# Nanobody design review: thiamine biosynthesis protein ThiS

Target, ThiS from a Deltaproteobacteria bacterium: MRSQGLSEETLSIRVNGDLRPLAGGSTIADLLNELGLGARRMAIAVNRCVIPRSRYGEHLLEAGDRVEILEAVGGG

Starting nanobody, numbered sequentially along the chain: QVQLVESGGGLVQTGGSLRLSCAASGRTSSIYGVGWFRQAPGKEREFVSSIIWSDGITFYANSVKGRFTISRDNAKNTVYLQMNSLKAEDTAVYYCAAGPGPSSVMPFDDLYDYWGQGTQVTVSS

Predicted starting complex, target first:
Amino acid sequence: MRSQGLSEETLSIRVNGDLRPLAGGSTIADLLNELGLGARRMAIAVNRCVIPRSRYGEHLLEAGDRVEILEAVGGG
Amino acid sequence: QVQLVESGGGLVQTGGSLRLSCAASGRTSSIYGVGWFRQAPGKEREFVSSIIWSDGITFYANSVKGRFTISRDNAKNTVYLQMNSLKAEDTAVYYCAAGPGPSSVMPFDDLYDYWGQGTQVTVSS
């Protein structure tokens, strides 16, 4: 039975400087979906390392991770 | 090496506009990204905006979205920052920075290799 991810494995991460609870086992893609950003183009770094979009679904976030998210602005 | 020279700063009233330029010279083929940072007195330097040199994809700090526009002119090796609807909080020295990799679009100033000397922007009522 899957829990809501709010009990035993809730992690604390920082997103653009703000603390945020996150279910343990969450990927970058999961975080983006929670933030409503799943279809948007962006630049993302975890702990100052840029993570390519092809790896969002695989990159597991850990307690204490510092995530920077910049949304790309279209209209070039 | 790459040299960056900012220009276009000055004194402007609240609600006004300014356009900053960042002219790049030297080994400009090594540039991946160009960013603008700013530093107000007594504060840490903060990210404003960035652009990927080759394809023009842009990024903005939340505090400037909708008011500032970054752009480039490849023929002149120049990046611009159009600043509209200026507020007193925008008063700062603005720096242009550039670097060779994907981290040169992110808000981590220590990961940009090349820096200009800065141009002062002062917004008064």
């Amino acid at each position: 039975m899957r829990s809501q991810g709010l009990s035993e494995e809730t992690l604390s991460i920082r997103v653009n400087g703000d603390l945020r609870p996150l279910a343990g086992g969450s990927t970058i893609a999961d975080l983006l979906n929670e933030l409503g950003l799943g279809a948007r183009r962006m630049a993302i770094a975890v702990n100052r390392c840029v993570i390519p979009r092809s790896r969002y679904g695989e990159h597991l976030l850990e307690a204490g991770d510092r995530v920077e998210i910049l949304e790309a602005v279209g209209g070039g | 090496q790459v040299q960056l020279v900012e220009s276009g700063g000055g004194l402007v009233q609240t609600g006004g506009s300014l356009r900053l330029s960042c002219a790049a010279s030297g080994r400009t083929s090594s540039i991946y990204g160009v960013g603008w940072f700013r530093q107000a007195p007594g504060k840490e330097r903060e990210f404003v905006s960035s652009i990927i040199w080759s394809d023009g994809i842009t990024f903005y700090a939340n505090s400037v979205k909708g008011r500032f526009t970054i752009s480039r002119d490849n023929a002149k090796n120049t990046v611009y920052l159009q600043m509209n609807s200026l507020k007193a909080e925008d008063t700062a020295v603005y720096y242009c920075a550039a670097g060779p990799g994907p981290s040169s679009v992110m808000p981590f100033d220590d990961l940009y290799d090349y820096w200009g000397q800065g141009t002062q922007v002062t917004v008064s009522s």

All structures and effects on binding described here were predicted by computer, not measured in a laboratory.

## Round 1: I57R + F59L

Both changes fell in the binder's CDR2, where I57 lay against target R41 and F59 covered target A43, L70, E71 and A72. The variant was predicted to bind far worse than its parent, the starting design, and could not be placed reliably on the target. An arginine beside R41 may have been repelled, and leucine offers less surface than phenylalanine, but the effects could not be separated.

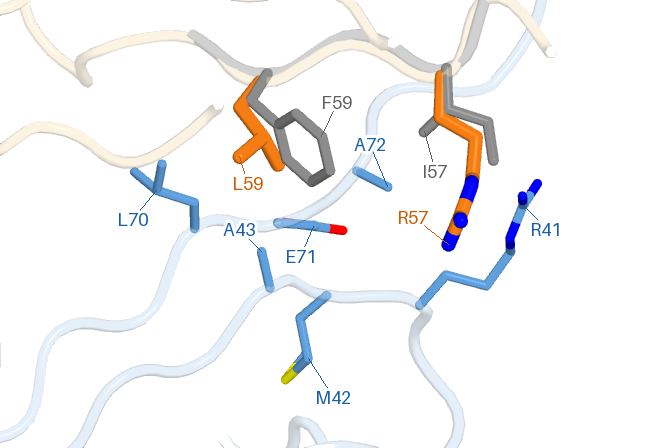
I57R + F59L laid onto the parent's pose near target R41, A43 and L70, with old side chains gray, new ones orange and target residues blue. Throughout, dashed lines are the polar contacts of just the one model drawn; the text counts only contacts that most of the models share.

## Round 2: D110G

Binder D110, in CDR3, formed a salt bridge with R48 in a target loop. With glycine there, predicted binding was reduced, and the binding mode became uncertain. Glycine cannot pair with arginine and may also have loosened CDR3.

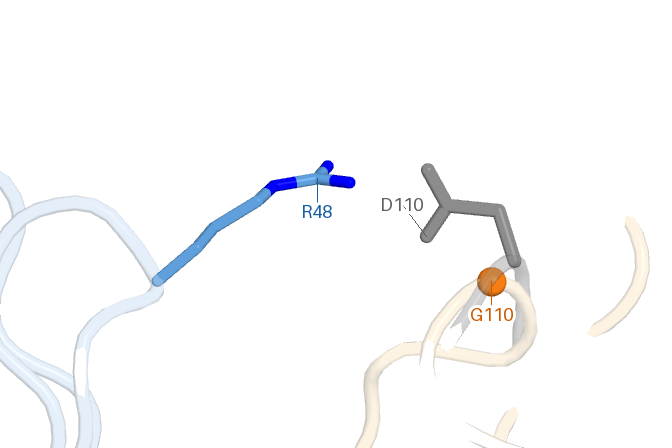
D110G beside target R48.

## Round 3: F59N + D110Q

Neutral amides replaced the binder's F59 ring, which rested on the patch around target L70, and D110, the partner of target R48. The result was a large predicted loss, with no dependable model of the complex. Giving up both nonpolar contact and a charge pair was a plausible cause, though the share of each was unclear.

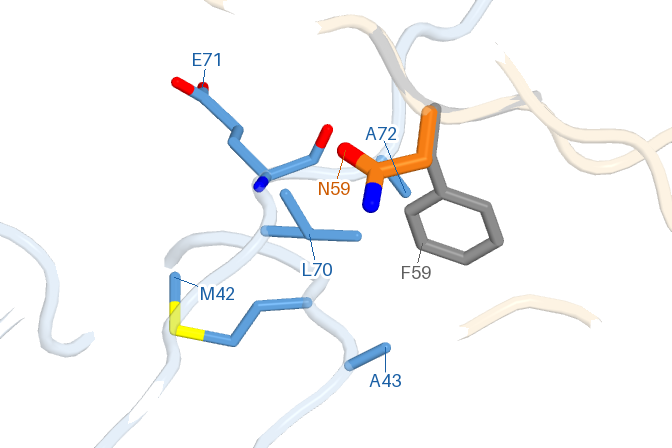
F59N laid onto the parent's pose, facing target A43, L70, E71 and A72.

## Round 4: F59N

Here only binder F59 changed, taking its ring away from target A43, L70, E71 and A72. This ranked far worse than the parent and left the pose unresolved. Small, polar asparagine probably could not cover this largely nonpolar surface, and the change was enough for a large predicted loss even with D110 retained.

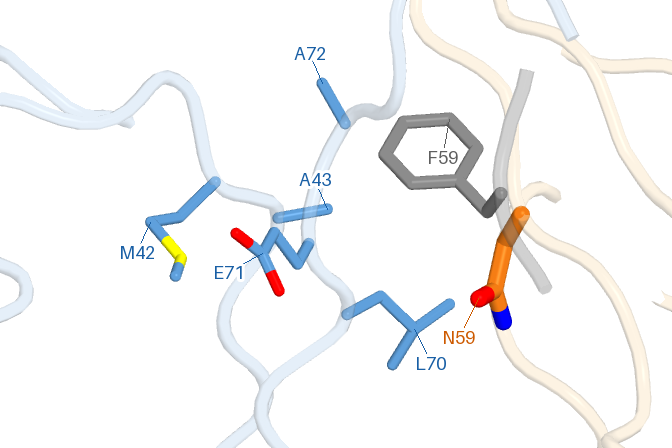
F59N near target A43, L70, E71 and A72.

## Round 5: S103L

Binder S103, in CDR3, only grazed target V50. Leucine in its place had a strongly negative predicted effect, and no trustworthy pose emerged. The serine's slight contact did not explain so large a loss, although a branched, nonpolar side chain may have suited the space beside the target loop poorly.

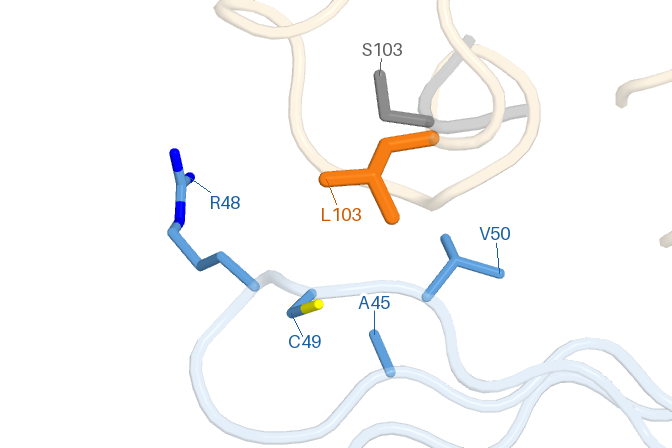
S103L beside target R48, C49 and V50.

## Round 6: F59L + D110W

Leucine replaced binder F59 over target A43 and L70, while tryptophan replaced D110 opposite target R48. Predicted binding fell sharply, and the variant's position on the target was uncertain. Tryptophan can stack against arginine but cannot form a salt bridge, so either the missing charge or the smaller residue at 59 could have been responsible.

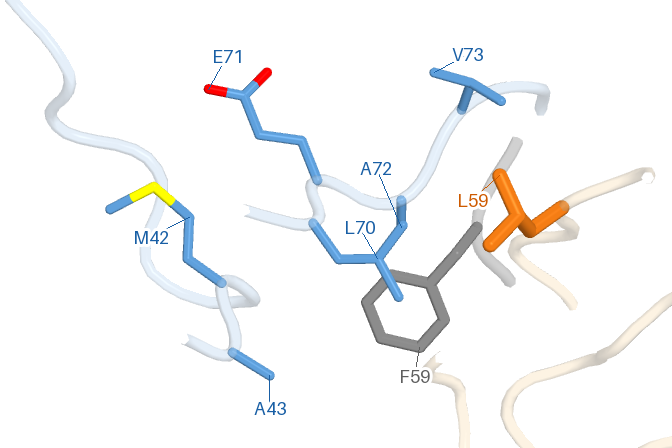
F59L near target A43, L70 and A72.

## Round 7: P102W + F108Q

In CDR3, binder P102 touched target V50, and F108 lay across target A45, R48 and E68. The double change was predicted to bind much worse, without a reliable pose. Tryptophan added bulk where proline had restrained the loop, and glutamine removed a flat aromatic face; either might have disturbed the fit.

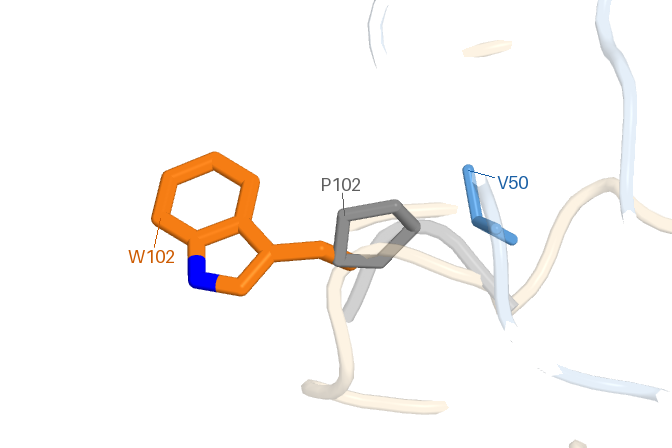
P102W laid onto the parent's pose beside target V50.

## Round 8: T58L + V105L

Binder T58, in CDR2, hydrogen-bonded to the backbone of target V73 through both its backbone and its side chain. V105, in CDR3, brushed target A43 and L70. Predicted binding was essentially unchanged, and the parent was kept.

L58 retained the backbone bond and traded the side-chain bond for nonpolar contact with V73. L105 only grazed L70, and binder P107 lost its contact with that residue. The threonine hydroxyl appeared dispensable, although opposing effects could have cancelled.

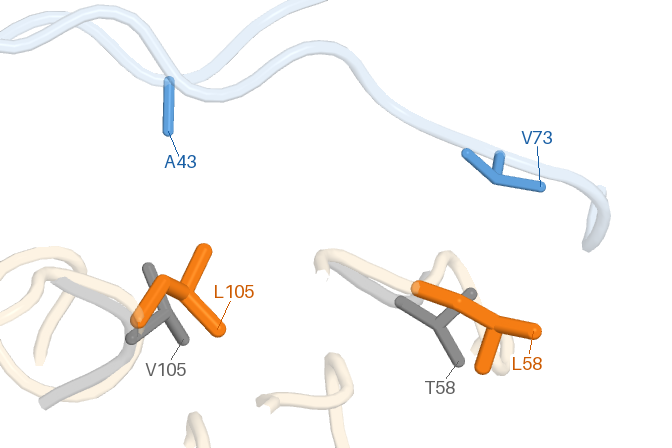
T58L + V105L with target V73 and A43.

## Round 9: I57M + F59W

Methionine replaced binder I57 next to target R41, and tryptophan replaced F59 on the patch around target L70. The pair ranked far worse, and its placement was doubtful. The larger ring may not have fitted where phenylalanine did, but methionine could also have contributed.

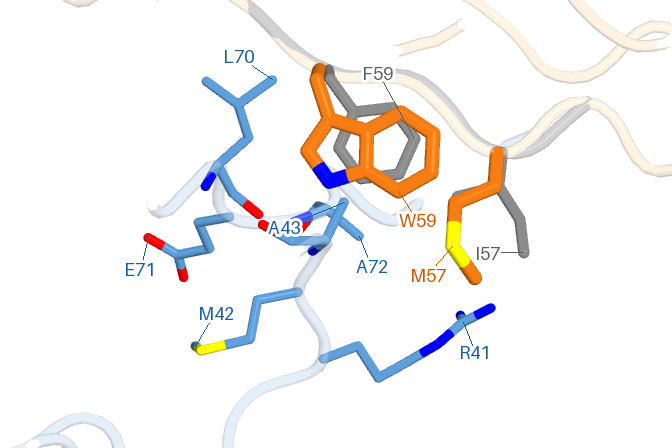
I57M + F59W laid onto the parent's pose near target R41, A43, L70 and A72.

## Round 10: S103R

Arginine took the place of binder S103, which had minimal contact with target V50. The predicted effect was negative, though milder than with leucine, and the pose was again unreliable. A positive charge may have been unwelcome near target R48.

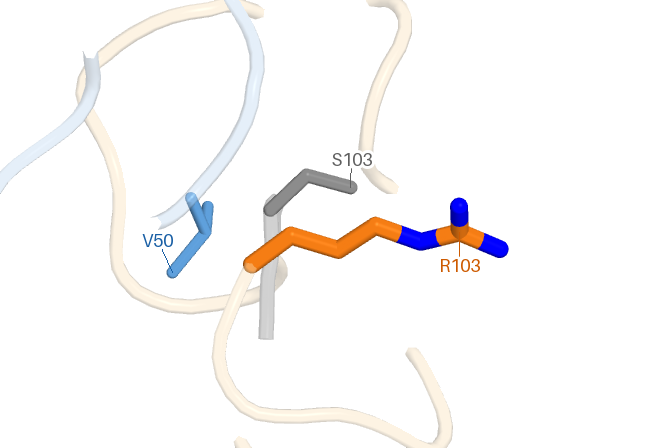
S103R beside target V50.

## Round 11: P102T + F108Y

Binder P102, against target V50, became threonine, and F108, against target A45, R48 and E68, became tyrosine. This brought a predicted loss and no well-defined complex. Threonine may have relaxed the CDR3 backbone, or the tyrosine hydroxyl may have been hard to accommodate.

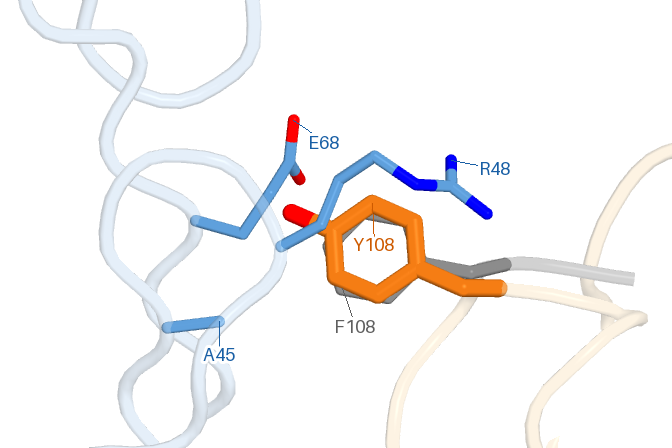
F108Y facing target A45, R48 and E68.

## Round 12: P102W + F108Y

Tryptophan replaced the binder's proline beside target V50, again with tyrosine for the phenylalanine over target A45, R48 and E68. The variant was predicted to bind worse than the parent, and its pose remained uncertain. The loss was smaller than for P102W + F108Q, suggesting that an aromatic ring at 108 suited the site better than an amide. Neither position was changed alone.

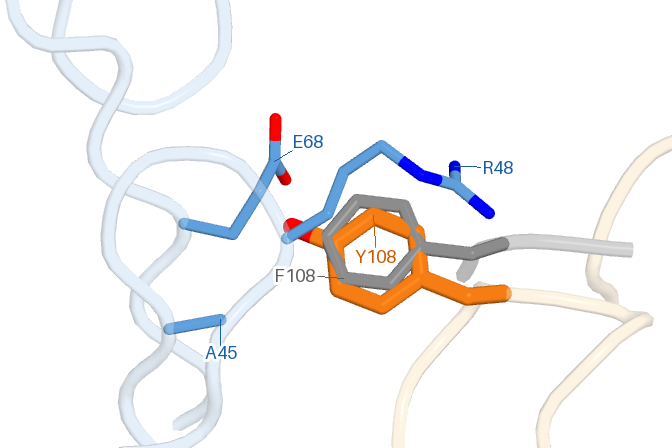
F108Y near target A45, R48 and E68.

## Round 13: M106I

Binder M106, in CDR3, reached across A43, I44, A45, E68 and L70 on the target's strands. Isoleucine greatly reduced predicted binding and left no credible pose. Both residues are nonpolar and similar in size, so shape was the likely issue: flexible methionine can follow a surface that a side chain branched near the backbone cannot.

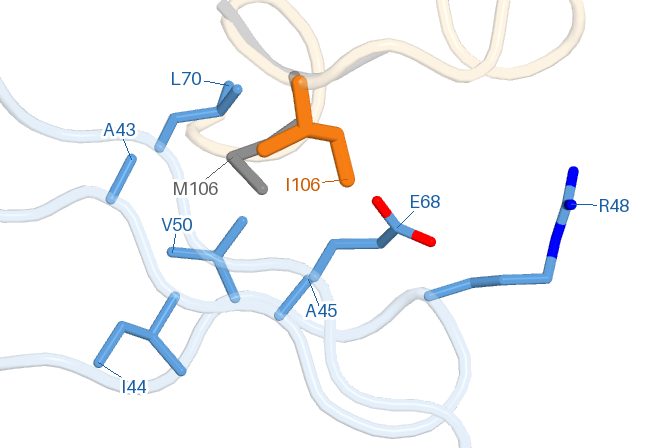
M106I among target A43, I44, A45, E68 and L70.

## Round 14: D110E

This change lengthened the binder's acidic partner for target R48 by a methylene group. The variant ranked worse. E110 still formed the salt bridge and also lay against R48, but binder P102 lost contact with target V50. The extra length may have shifted CDR3, which suggested that geometry mattered here as well as charge.

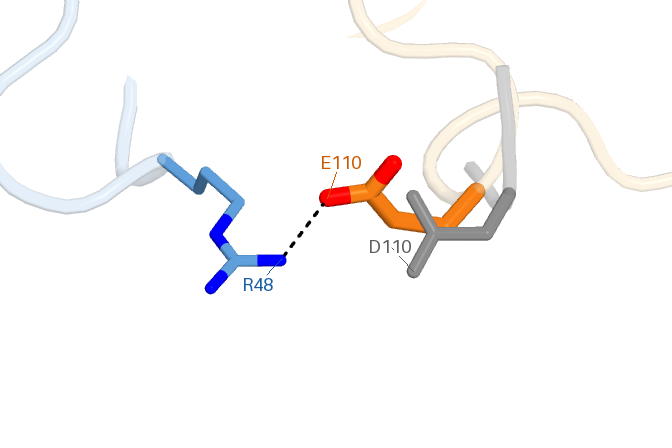
D110E opposite target R48.

## Round 15: S103E

Glutamate replaced binder S103, at the edge of target V50. Predicted binding was improved, and this variant became the parent.

E103 made only light contact with target R48 and V50, so close packing did not explain the gain. Attraction to R48 was a plausible reason, consistent with the predicted losses for arginine and leucine at this position.

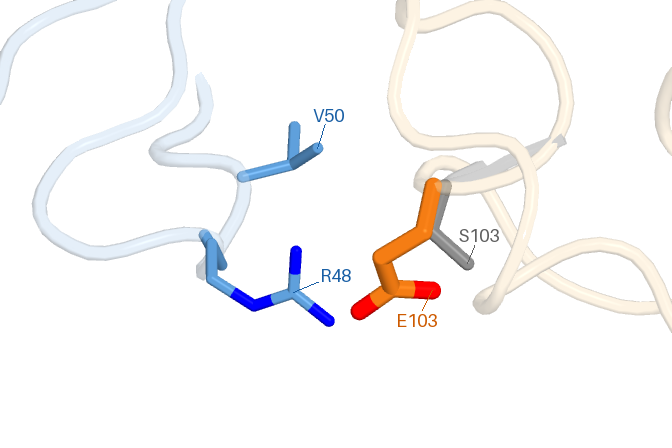
S103E beside target R48 and V50.

## Round 16: F59L

On the parent carrying S103E, leucine alone replaced binder F59, which contacted target A43, L70, E71 and A72. A large predicted loss followed, and the pose could not be established. Nonpolar character was apparently not enough, and the patch seemed to need the broad, flat ring. F59L might therefore have accounted for much of the loss in rounds 1 and 6.

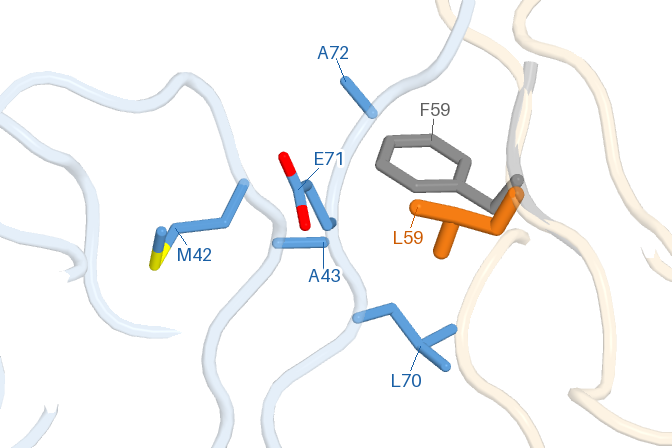
F59L laid onto the parent's pose over target A43, L70, E71 and A72.

## Round 17: T58E + L111K

Binder T58 was hydrogen-bonded to the backbone of target V73, and L111, in CDR3, leaned against target R48. The pair was predicted to bind better, and both changes joined S103E in the parent.

E58 kept the backbone bond and rested against V73, while K111 scarcely reached R48. Binder E103 gained contact with target C49 and a hydrogen bond to the backbone of target V50, whereas binder M106 lost contact with target I44 and A45. CDR3 may have settled more favorably against the target loop, but neither change could be credited alone.

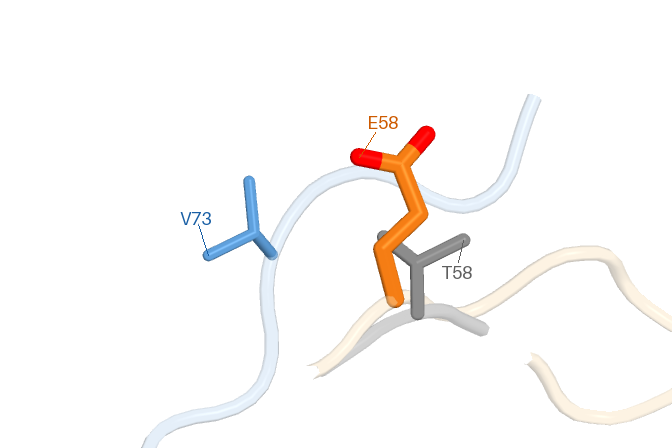
T58E beside target V73.

## Round 18: I57T

In this parent, binder I57 touched target R41 and A72. Threonine produced a predicted gain and was carried forward.

T57 kept the contact with A72 but not R41, and binder Y60 lost its contact with target V73. These losses did not explain the improvement. A smaller, more polar residue may have sat more easily beside the target's C-terminal tail.

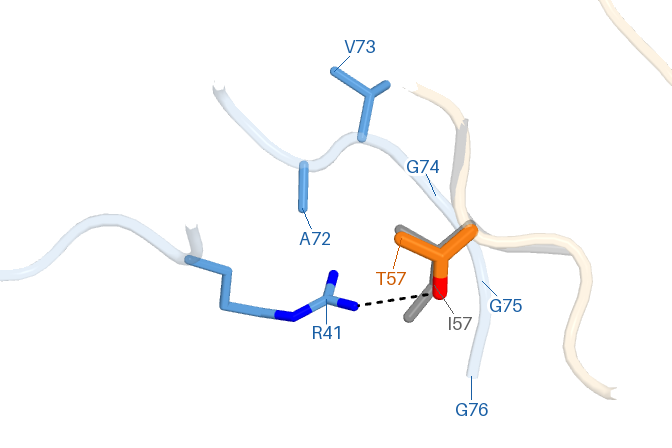
I57T near target R41, A72 and the tail from V73 to G76.

## Round 19: V105I

Binder V105, only marginally in contact with target A43 and L70, was enlarged to isoleucine. The variant ranked about the same, and the parent stayed. I105 touched the same residues just as lightly. As with leucine in round 8, slightly more nonpolar bulk seemed to find little to engage.

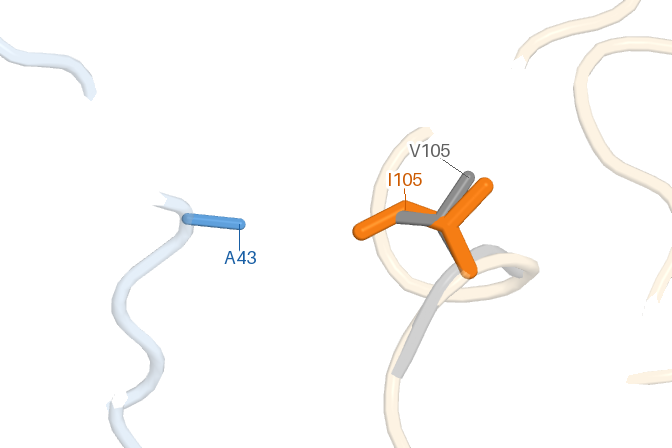
V105I near target A43.

## The final design

The best design came from round 18 and carried I57T + T58E + S103E + L111K. It was predicted to bind far better than the start, with a confidently modelled interface.

Final sequence: QVQLVESGGGLVQTGGSLRLSCAASGRTSSIYGVGWFRQAPGKEREFVSSIIWSDGTEFYANSVKGRFTISRDNAKNTVYLQMNSLKAEDTAVYYCAAGPGPESVMPFDDKYDYWGQGTQVTVSS

In this model, binder D55 formed a backbone hydrogen bond with target G76, and framework K65 formed a salt bridge with target E71. Binder M106 contacted target A43, A45, V50, E68 and L70.

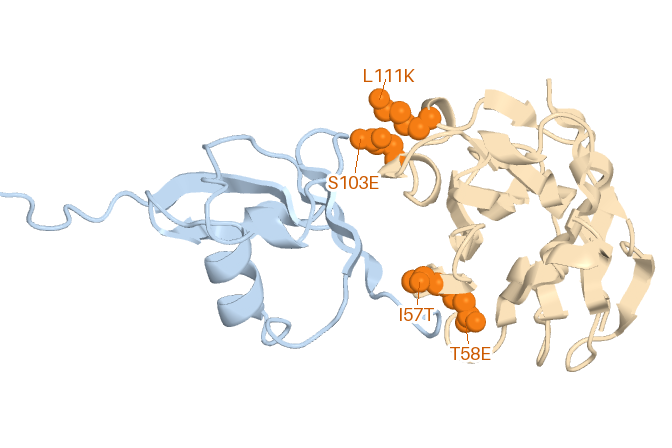
The final complex, with the target pale blue, the binder pale orange and side chains that differ from the start as orange spheres.

## What the predictions favored

The target's strand surface around A43, A45 and L70 favored nonpolar side chains of particular shapes: phenylalanine at binder 59 and methionine at 106, with binder F47 and P107 also covering L70. Leucine or asparagine at 59 and isoleucine at 106 each caused large predicted losses. Binder P102 and F108 also looked worth keeping, although they were only changed together.

The target loop from R48 to V50 favored acidic partners, with aspartate at binder 110 and glutamate at 103. The changes to avoid were glycine or glutamate at 110 and leucine or arginine at 103. Lysine at 111 was favored only as part of a pair with E58.

Along the target's tail, the backbone bond from binder 58 to V73 persisted with threonine, leucine or glutamate, and binder 57 favored threonine over isoleucine. Slightly larger nonpolar residues at binder 105 offered no predicted benefit.